The starting design is a 76-residue minibinder directed at a 2Fe-2S ferredoxin-type domain-containing protein from Pseudomonadota; the target chain shown may be only one domain of that protein.

Target sequence: MPPLNIVTFEHNGQTIAVEPGTRLIAAARQAGIFITSDCGGAGECGKCFVTIRDAEAPTPLDLRHVPPDRLVDGARLSCQYIVRRDCSVYIPPGKRRLNRFD

Starting design: SPPDVRLRFDPDDPDKAILDVDGEEIPVDFKNPIQRVALDDGTTAIVLRLKNNGLKYVVIGDFPYEIVDGELKRIN

Here is the predicted structure of the unmutated complex.
């Protein structure tokens, strides 16, 4: 069984361990962090991008939809980003929600 | 359909190149991580160098390209 990858959320220091191949938006959801997305994870709306330390190479969807000035600094679409190793992620306050009313 | 795109590097300066988009020649300097150019037909060419690893990309309208062995290759 392959080892889990640790995702660290920089805004609060929270961590979550996920299986290799987990999408970053799903890792955030497992940690109770709901990243803004209008397209249900299709990667077409450009709303779900977050900044990843030492991010993997951008996908074609990243190149099309992530603002270039964010892209060169490590912004990637969280709905398309596959967690293959431990990583640190910054999600700005305007892009994340916590479920406080159930 | 994608445009006819070529990149020619300056033999004396590895950071400088000419981007040719359907015959329109645009000077490029990869010392800048981002360059935006409006083409004659109104589309935008964006030239990128990633800060963390130096990988280079060009986006013409909706068509992204990577640079492989000094040549632009469209990525799907």
């Amino acid at each position: 069984m392959p080892p889990l990858n640790i995702v660290t959320f920089e805004h609060n220091g929270q961590t979550i361990a996920v299986e290799p191949g987990t999408r970053l938006i799903a890792a955030a959801r497992q940690a109770g962090i709901f990243i803004t997305s209008d397209c249900g994870g299709a990667g077409e709306c450009g709303k779900c991008f977050v900044t990843i330390r030492d991010a993997e190479a951008p996908t074609p969807l990243d190149l099309r939809h992530v603002p270039p000035d964010r892209l060169v600094d490590g912004a990637r679409l969280s709905c398309q980003y596959i967690v293959r190793r431990d990583c640190s992620v910054y999600i700005p306050p305007g892009k994340r929600r916590l479920n406080r009313f159930d | 359909s994608p445009p006819d795109v070529r990149l020619r590097f300056d033999p004396d300066d590895p950071d400088k190149a000419i981007l040719d988009v359907d015959g329109e020649e645009i000077p490029v300097d990869f010392k800048n991580p981002i360059q935006r150019v409006a083409l004659d037909d109104g589309t935008t060419a964006i030239v990128l160098r990633l800060k963390n690893n130096g990988l280079k990309y060009v986006v013409i309208g909706d068509f992204p390209y990577e640079i492989v062995d000094g040549e632009l290759k469209r990525i799907n």

The binder lays several strands across a largely helical patch of the target. On one side, binder residues Ile34, Ile46, Leu48 and Leu50 cover the surface around target Pro68 and Val72, beside a loop carrying binder Lys51. On the other, binder Tyr57, Val59, Pro64 and Ile75 gather around target Leu63, with target Pro58 and Pro60 nearby.

Nothing here has been assayed: the structures and all effects on binding are computed predictions. Each variant mutates the binder and is compared with the working design, the best one found up to that point.

## Variant 1: I34M

Ile34, on the binder's fourth strand, rests against target Pro68, Asp69 and Val72. With I34M, the binder is predicted to be about on par with the working design, which stays unchanged. Methionine keeps only the contact with Pro68, suggesting that the position tolerates some variation in hydrophobic shape.

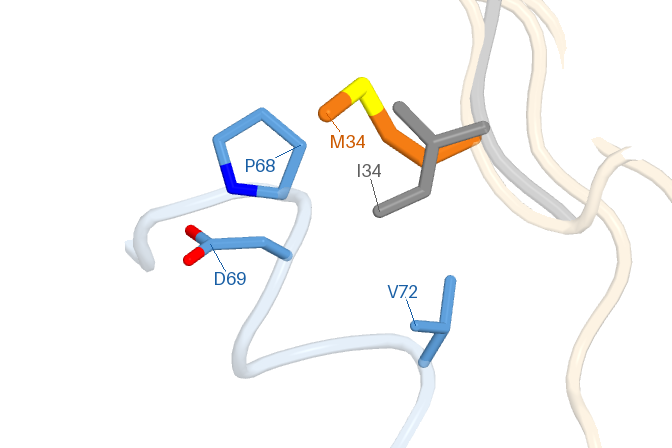
I34M beside target Pro68, Asp69 and Val72, with the old side chain in gray, the new one in orange and target residues in blue. The close-ups each come from a single predicted structure, whose polar contacts are dashed; the discussion ignores those that don't recur across predictions.

## Variant 2: L50A

Leu50, on the fifth strand, spans target Pro58 and Val72. According to the model, L50A probably lowers affinity sharply, and it is set aside. The variant has no reliable bound arrangement. Alanine's methyl group is presumably too short to bridge these nonpolar residues.

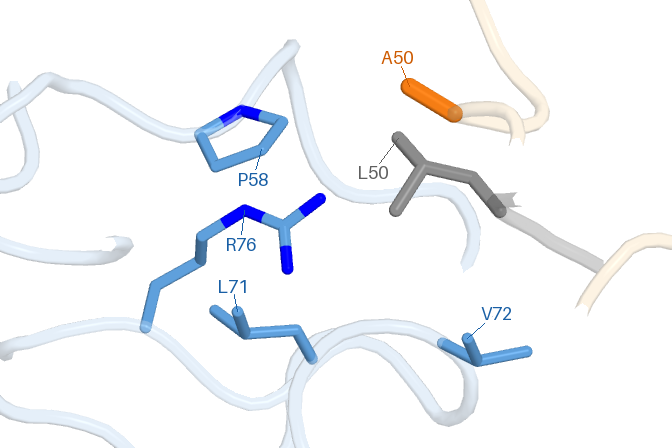
L50A with target Pro58, Leu71, Val72 and Arg76.

## Variant 3: Y57M

Tyr57, on the sixth strand, lies against target Pro58 and Leu63. When Y57M is introduced, predicted binding declines steeply, so tyrosine stays. The model cannot place this variant with confidence. Methionine is hydrophobic, but its flexible chain may be a poor substitute for a flat aromatic face against a proline ring.

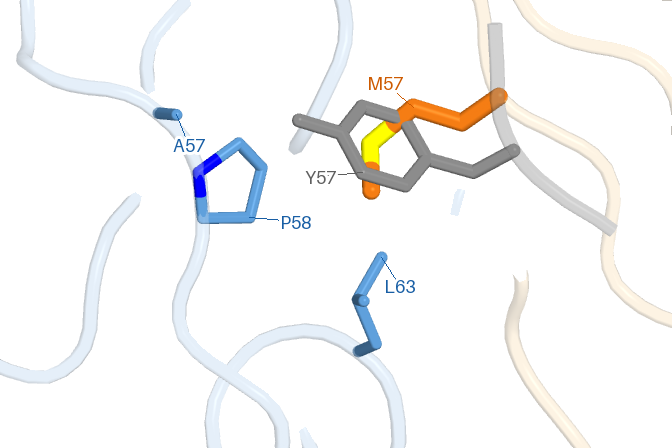
Y57M with target Ala57, Pro58 and Leu63.

## Variant 4: L50G

L50G removes the side chain that links target Pro58 and Val72. Modelled binding drops far below that of the working design, and again no dependable complex emerges. As with alanine, lost hydrophobic bulk is the likely cause, and glycine may also loosen the strand. Leucine is retained.

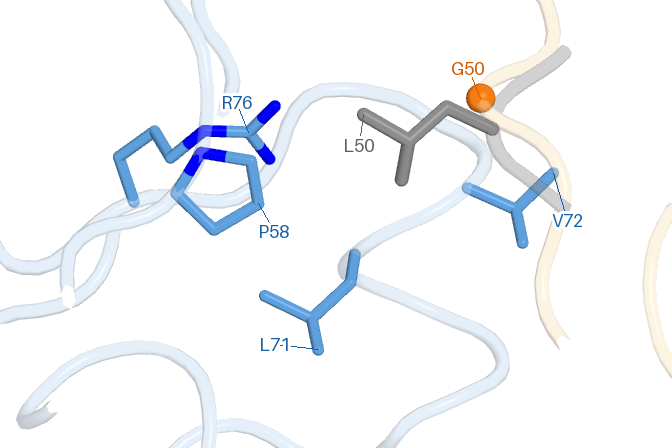
L50G with target Pro58, Leu71, Val72 and Arg76.

## Variant 5: Y57D

Y57D puts a short, acidic side chain where the tyrosine meets target Pro58 and Leu63. Its predicted effect is strongly unfavorable, and it is discarded. The binding mode is uncertain, but aspartate would both cover less surface and bring a charge against nonpolar groups that cannot replace its surrounding water.

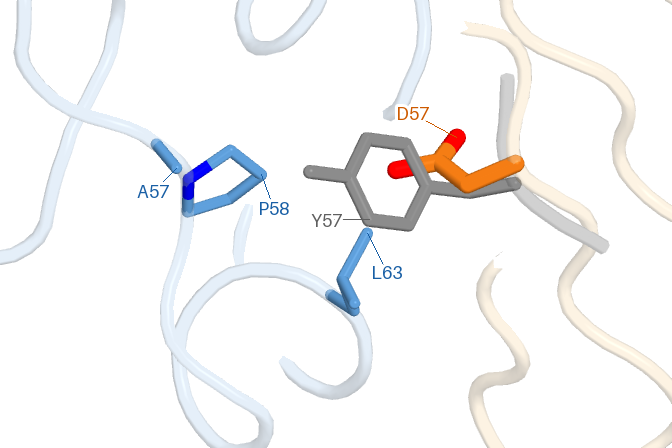
Y57D laid onto the earlier design's pose, with target Ala57, Pro58 and Leu63.

## Variant 6: I75W

Ile75 sits in a loop near the binder's C-terminus, touching target Pro60 and Leu63. I75W likely makes a poorer binder than the working design and is not kept. With no trustworthy placement to inspect, the reason remains tentative: the broad indole may fit badly where a compact, branched side chain sat.

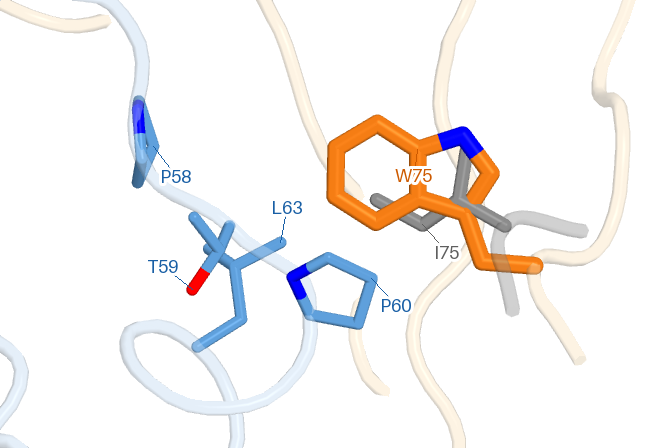
I75W with target Pro58, Thr59, Pro60 and Leu63.

## Variant 7: E24Q

Glu24, on the third strand, has no persistent contact with the target. The model indicates that E24Q probably boosts affinity, and this variant becomes the working design. Gln24 also stays clear of the target, although elsewhere the backbone of binder Asp62 gains a hydrogen bond to target Arg64. Removing a negative charge may act indirectly, but the local contacts do not explain the gain.

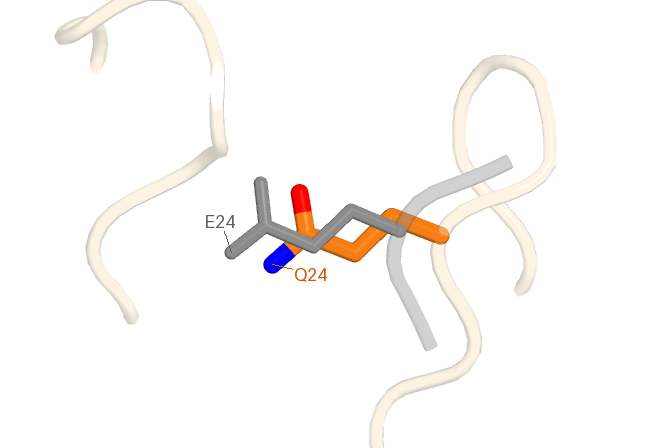
E24Q, with no target residue close enough to be drawn.

## Variant 8: L48K

Leu48, on the fifth strand, presses against target Val72. Once L48K is added to the working design, computed binding falls sharply, and the mutation is rejected. No convincing bound structure is obtained. Lysine probably places a charged group in a hydrophobic part of the interface, where shedding water is costly.

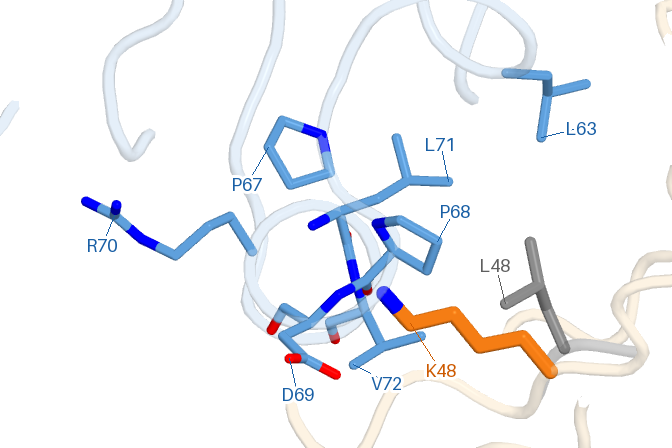
L48K laid onto the earlier design's pose, with nearby target residues including Leu63, Pro68, Leu71 and Val72.

## Variant 9: R49S

Arg49 lies between binder Leu48 and Leu50 and only grazes target Val72. With R49S, binding drops in the model, so arginine remains. Ser49 makes no lasting target contact. In addition, binder Leu48 and Lys51 lose their packing against Val72, and the backbone hydrogen bond between Lys51 and Val72 disappears. Arginine may therefore help hold this strand and the following loop in position.

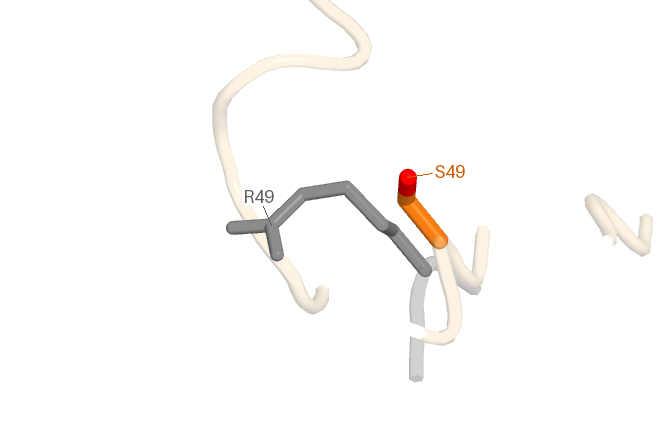
R49S, with no target residue near enough to be shown.

## Variant 10: V59M

Val59, on the sixth strand, contacts target Leu63. V59M is predicted to be unfavorable for binding and is not carried forward. Methionine still reaches Leu63, but binder Pro64 loses target Pro60, and binder Ile75 loses Leu63. The longer side chain seems to keep its own contact at the expense of its neighbors.

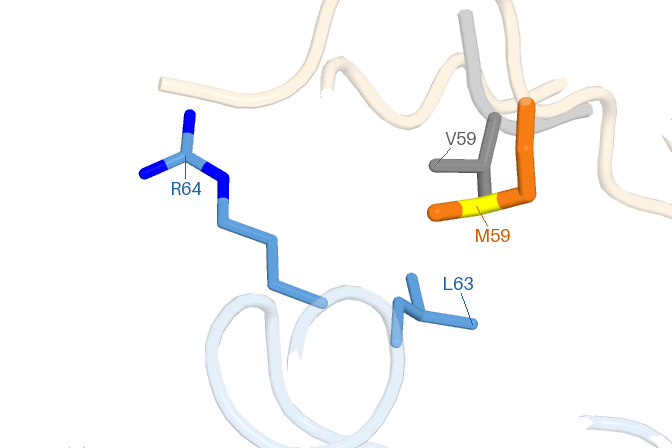
V59M with target Leu63 and Arg64.

## Variant 11: L48R

L48R substitutes arginine for the leucine that meets target Val72. The result is likely a far poorer binder than the working design, and leucine stays. As with lysine, the complex cannot be modelled confidently. Together, these variants suggest that a long, charged side chain is ill suited to this nonpolar contact, even with target Asp69 nearby.

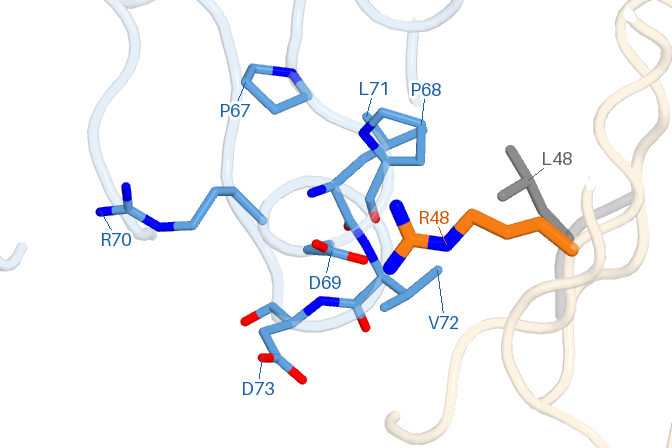
L48R laid onto the earlier design's pose, with nearby target residues including Pro68, Asp69, Val72 and Asp73.

## Variant 12: N52W

Asn52, in the loop after the fifth strand, lightly brushes target Asp54 and Ala55. By the model's estimate, N52W probably lowers affinity greatly, and it is dropped. Yet tryptophan lies against target Asp54, Ala55, Val72, Asp73, Gly74 and Arg76, and hydrogen-bonds to the Ala55 backbone. Binder Leu48 gains target Pro68, while binder Ile75 loses target Leu63. These contacts do not readily account for so large a decline; possibly the indole covers charged groups that are better left in water.

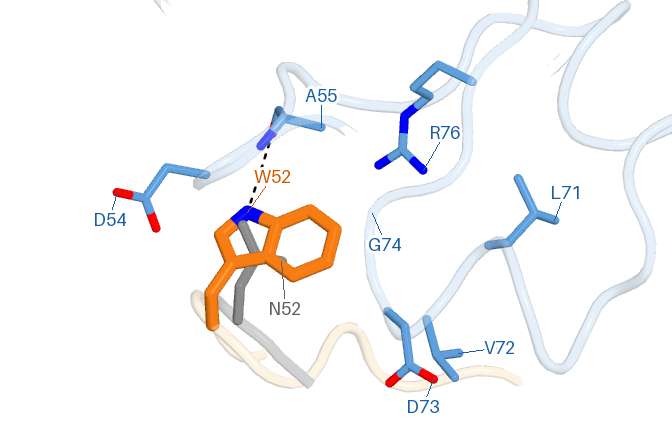
N52W with target Asp54, Ala55, Leu71, Val72, Asp73, Gly74 and Arg76.

## Variant 13: I46M

Ile46, on the fifth strand, sits against target Pro68. When I46M is introduced, predicted binding declines, and the working design is unchanged. Methionine preserves the Pro68 contact, so the contacts alone offer no explanation. Isoleucine's β-branched side chain may suit the strand better and lose less freedom on binding.

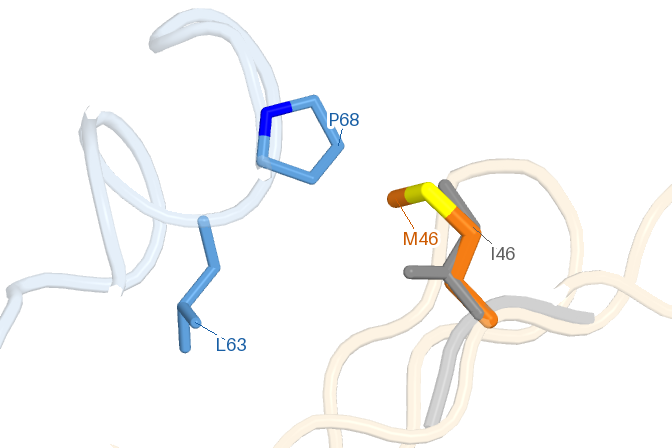
I46M with target Leu63 and Pro68.

## Variant 14: Y57M

Y57M is now tested alongside Gln24, again replacing the ring that contacts target Pro58 and Leu63. Computed binding drops heavily, and tyrosine is kept. As before, the model finds no secure placement, so whatever E24Q contributes does not appear to compensate for losing this side chain.

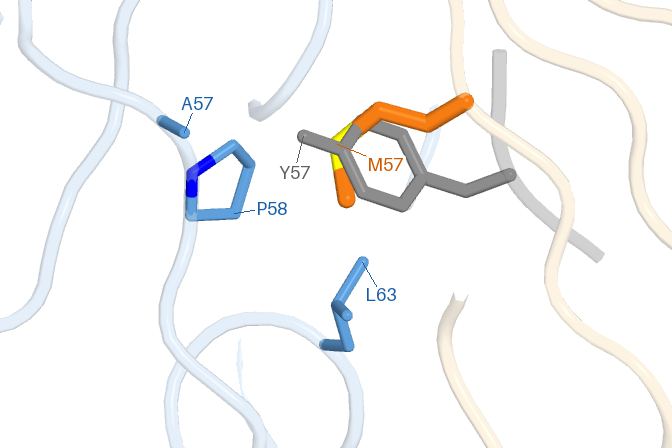
Y57M in the Gln24 background, with target Ala57, Pro58 and Leu63.

## Variant 15: I34V

I34V trims a methyl group from the residue touching target Pro68, Asp69 and Val72. The predicted effect is favorable, and the mutation joins E24Q in the working design. Valine keeps Pro68 and Val72 but gives up Asp69. Meanwhile, binder Pro33 reaches Val72 and binder Leu48 reaches Pro68. Whereas the longer methionine made little difference, a smaller branched residue may let its neighbors settle closer to the target.

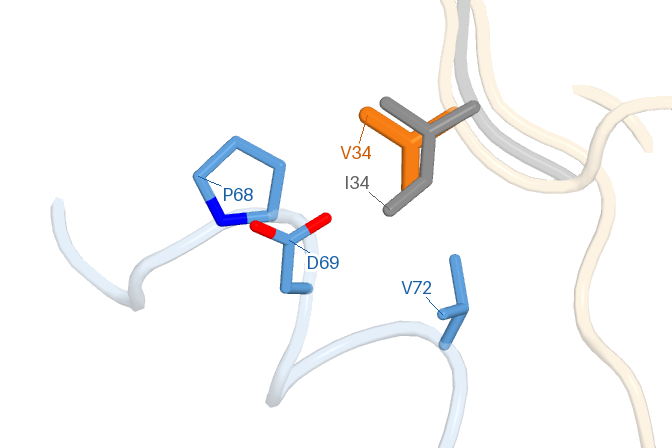
I34V with target Pro68, Asp69 and Val72.

## Variant 16: P64V

Binder Pro64, on the seventh strand, contacts target Pro60 and Leu63. P64V likely gives a better binder than the working design and is adopted. The new valine lies against target Leu63 and Arg64. Binder Asp62 forms a salt bridge with that arginine and binder Asn76 meets Pro60, although binder Ile75 loses Leu63. Valine favors strand geometry and frees the backbone from proline's ring, which may allow this edge of the binder to seat more effectively.

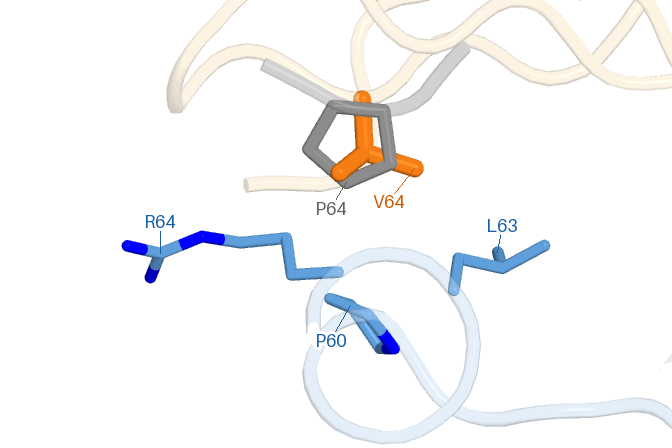
P64V with target Pro60, Leu63 and Arg64.

## Variant 17: Y57W

Y57W enlarges the aromatic side chain that spans target Pro58 and Leu63. In the model, it probably lowers affinity substantially, and it is not retained. Tryptophan contacts target Glu56, Ala57 and Pro58 but leaves Leu63. Binder Asn52 gains a hydrogen bond to target Asp54, while binder Leu50 loses Pro58 and binder Asp62 and Val64 no longer pack against target Arg64. Taken with methionine and aspartate, this suggests that tyrosine's particular size and shape matter, and that aromaticity alone is insufficient.

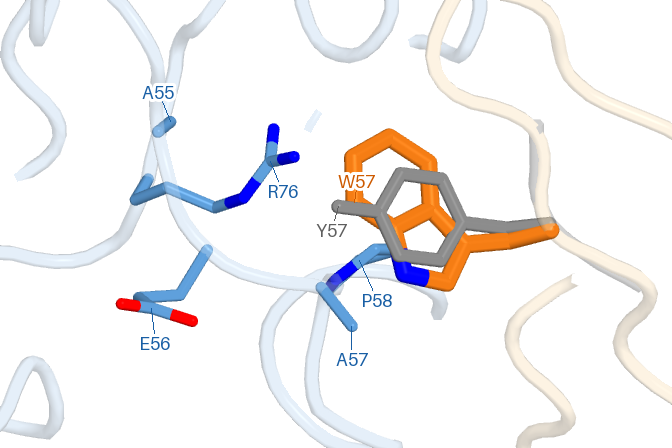
Y57W with the old binder laid onto the new pose, showing target Ala55, Glu56, Ala57, Pro58 and Arg76.

## The resulting design and its interface

The best design overall carries E24Q/I34V/P64V. It is predicted to bind far better than the starting design, and its interface is modelled with confidence.

Final design: SPPDVRLRFDPDDPDKAILDVDGQEIPVDFKNPVQRVALDDGTTAIVLRLKNNGLKYVVIGDFVYEIVDGELKRIN

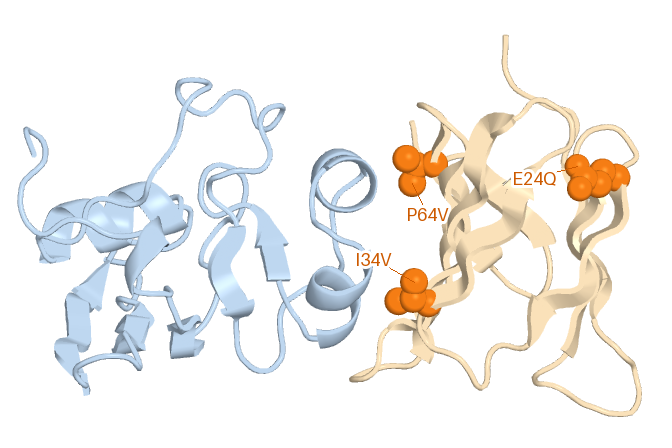
The whole final complex, with the target in pale blue, the binder in pale orange and the side chains that differ from the start as orange spheres.

The predictions favor a closely fitted hydrophobic surface over target Pro58, Leu63, Pro68 and Val72. Binder Leu48, Leu50 and Tyr57 appear central: position 48 calls for an uncharged, nonpolar side chain, position 50 for enough bulk to span Pro58 and Val72, and position 57 for a tyrosine ring reaching both Pro58 and Leu63. Around them, compact β-branched residues fare best, with valine at binder positions 34, 59 and 64 and isoleucine at 46 and 75.

Polar contacts border this core. In the final model, binder Arg36, Lys51 and Asp62 form salt bridges with target Asp69, Asp73 and Arg64, respectively, and Lys51 bonds backbone to backbone with Val72, though none of these binder residues was itself mutated. The predictions also favor keeping binder Arg49 and Gln24, despite their having little or no direct contact.

They weigh against charge at binder positions 48 and 57, very small residues at 50, methionine at 46, 57 or 59, and tryptophan at 52, 57 or 75. On this target, added bulk appears less useful than side chains that fit while leaving their neighbors' contacts intact.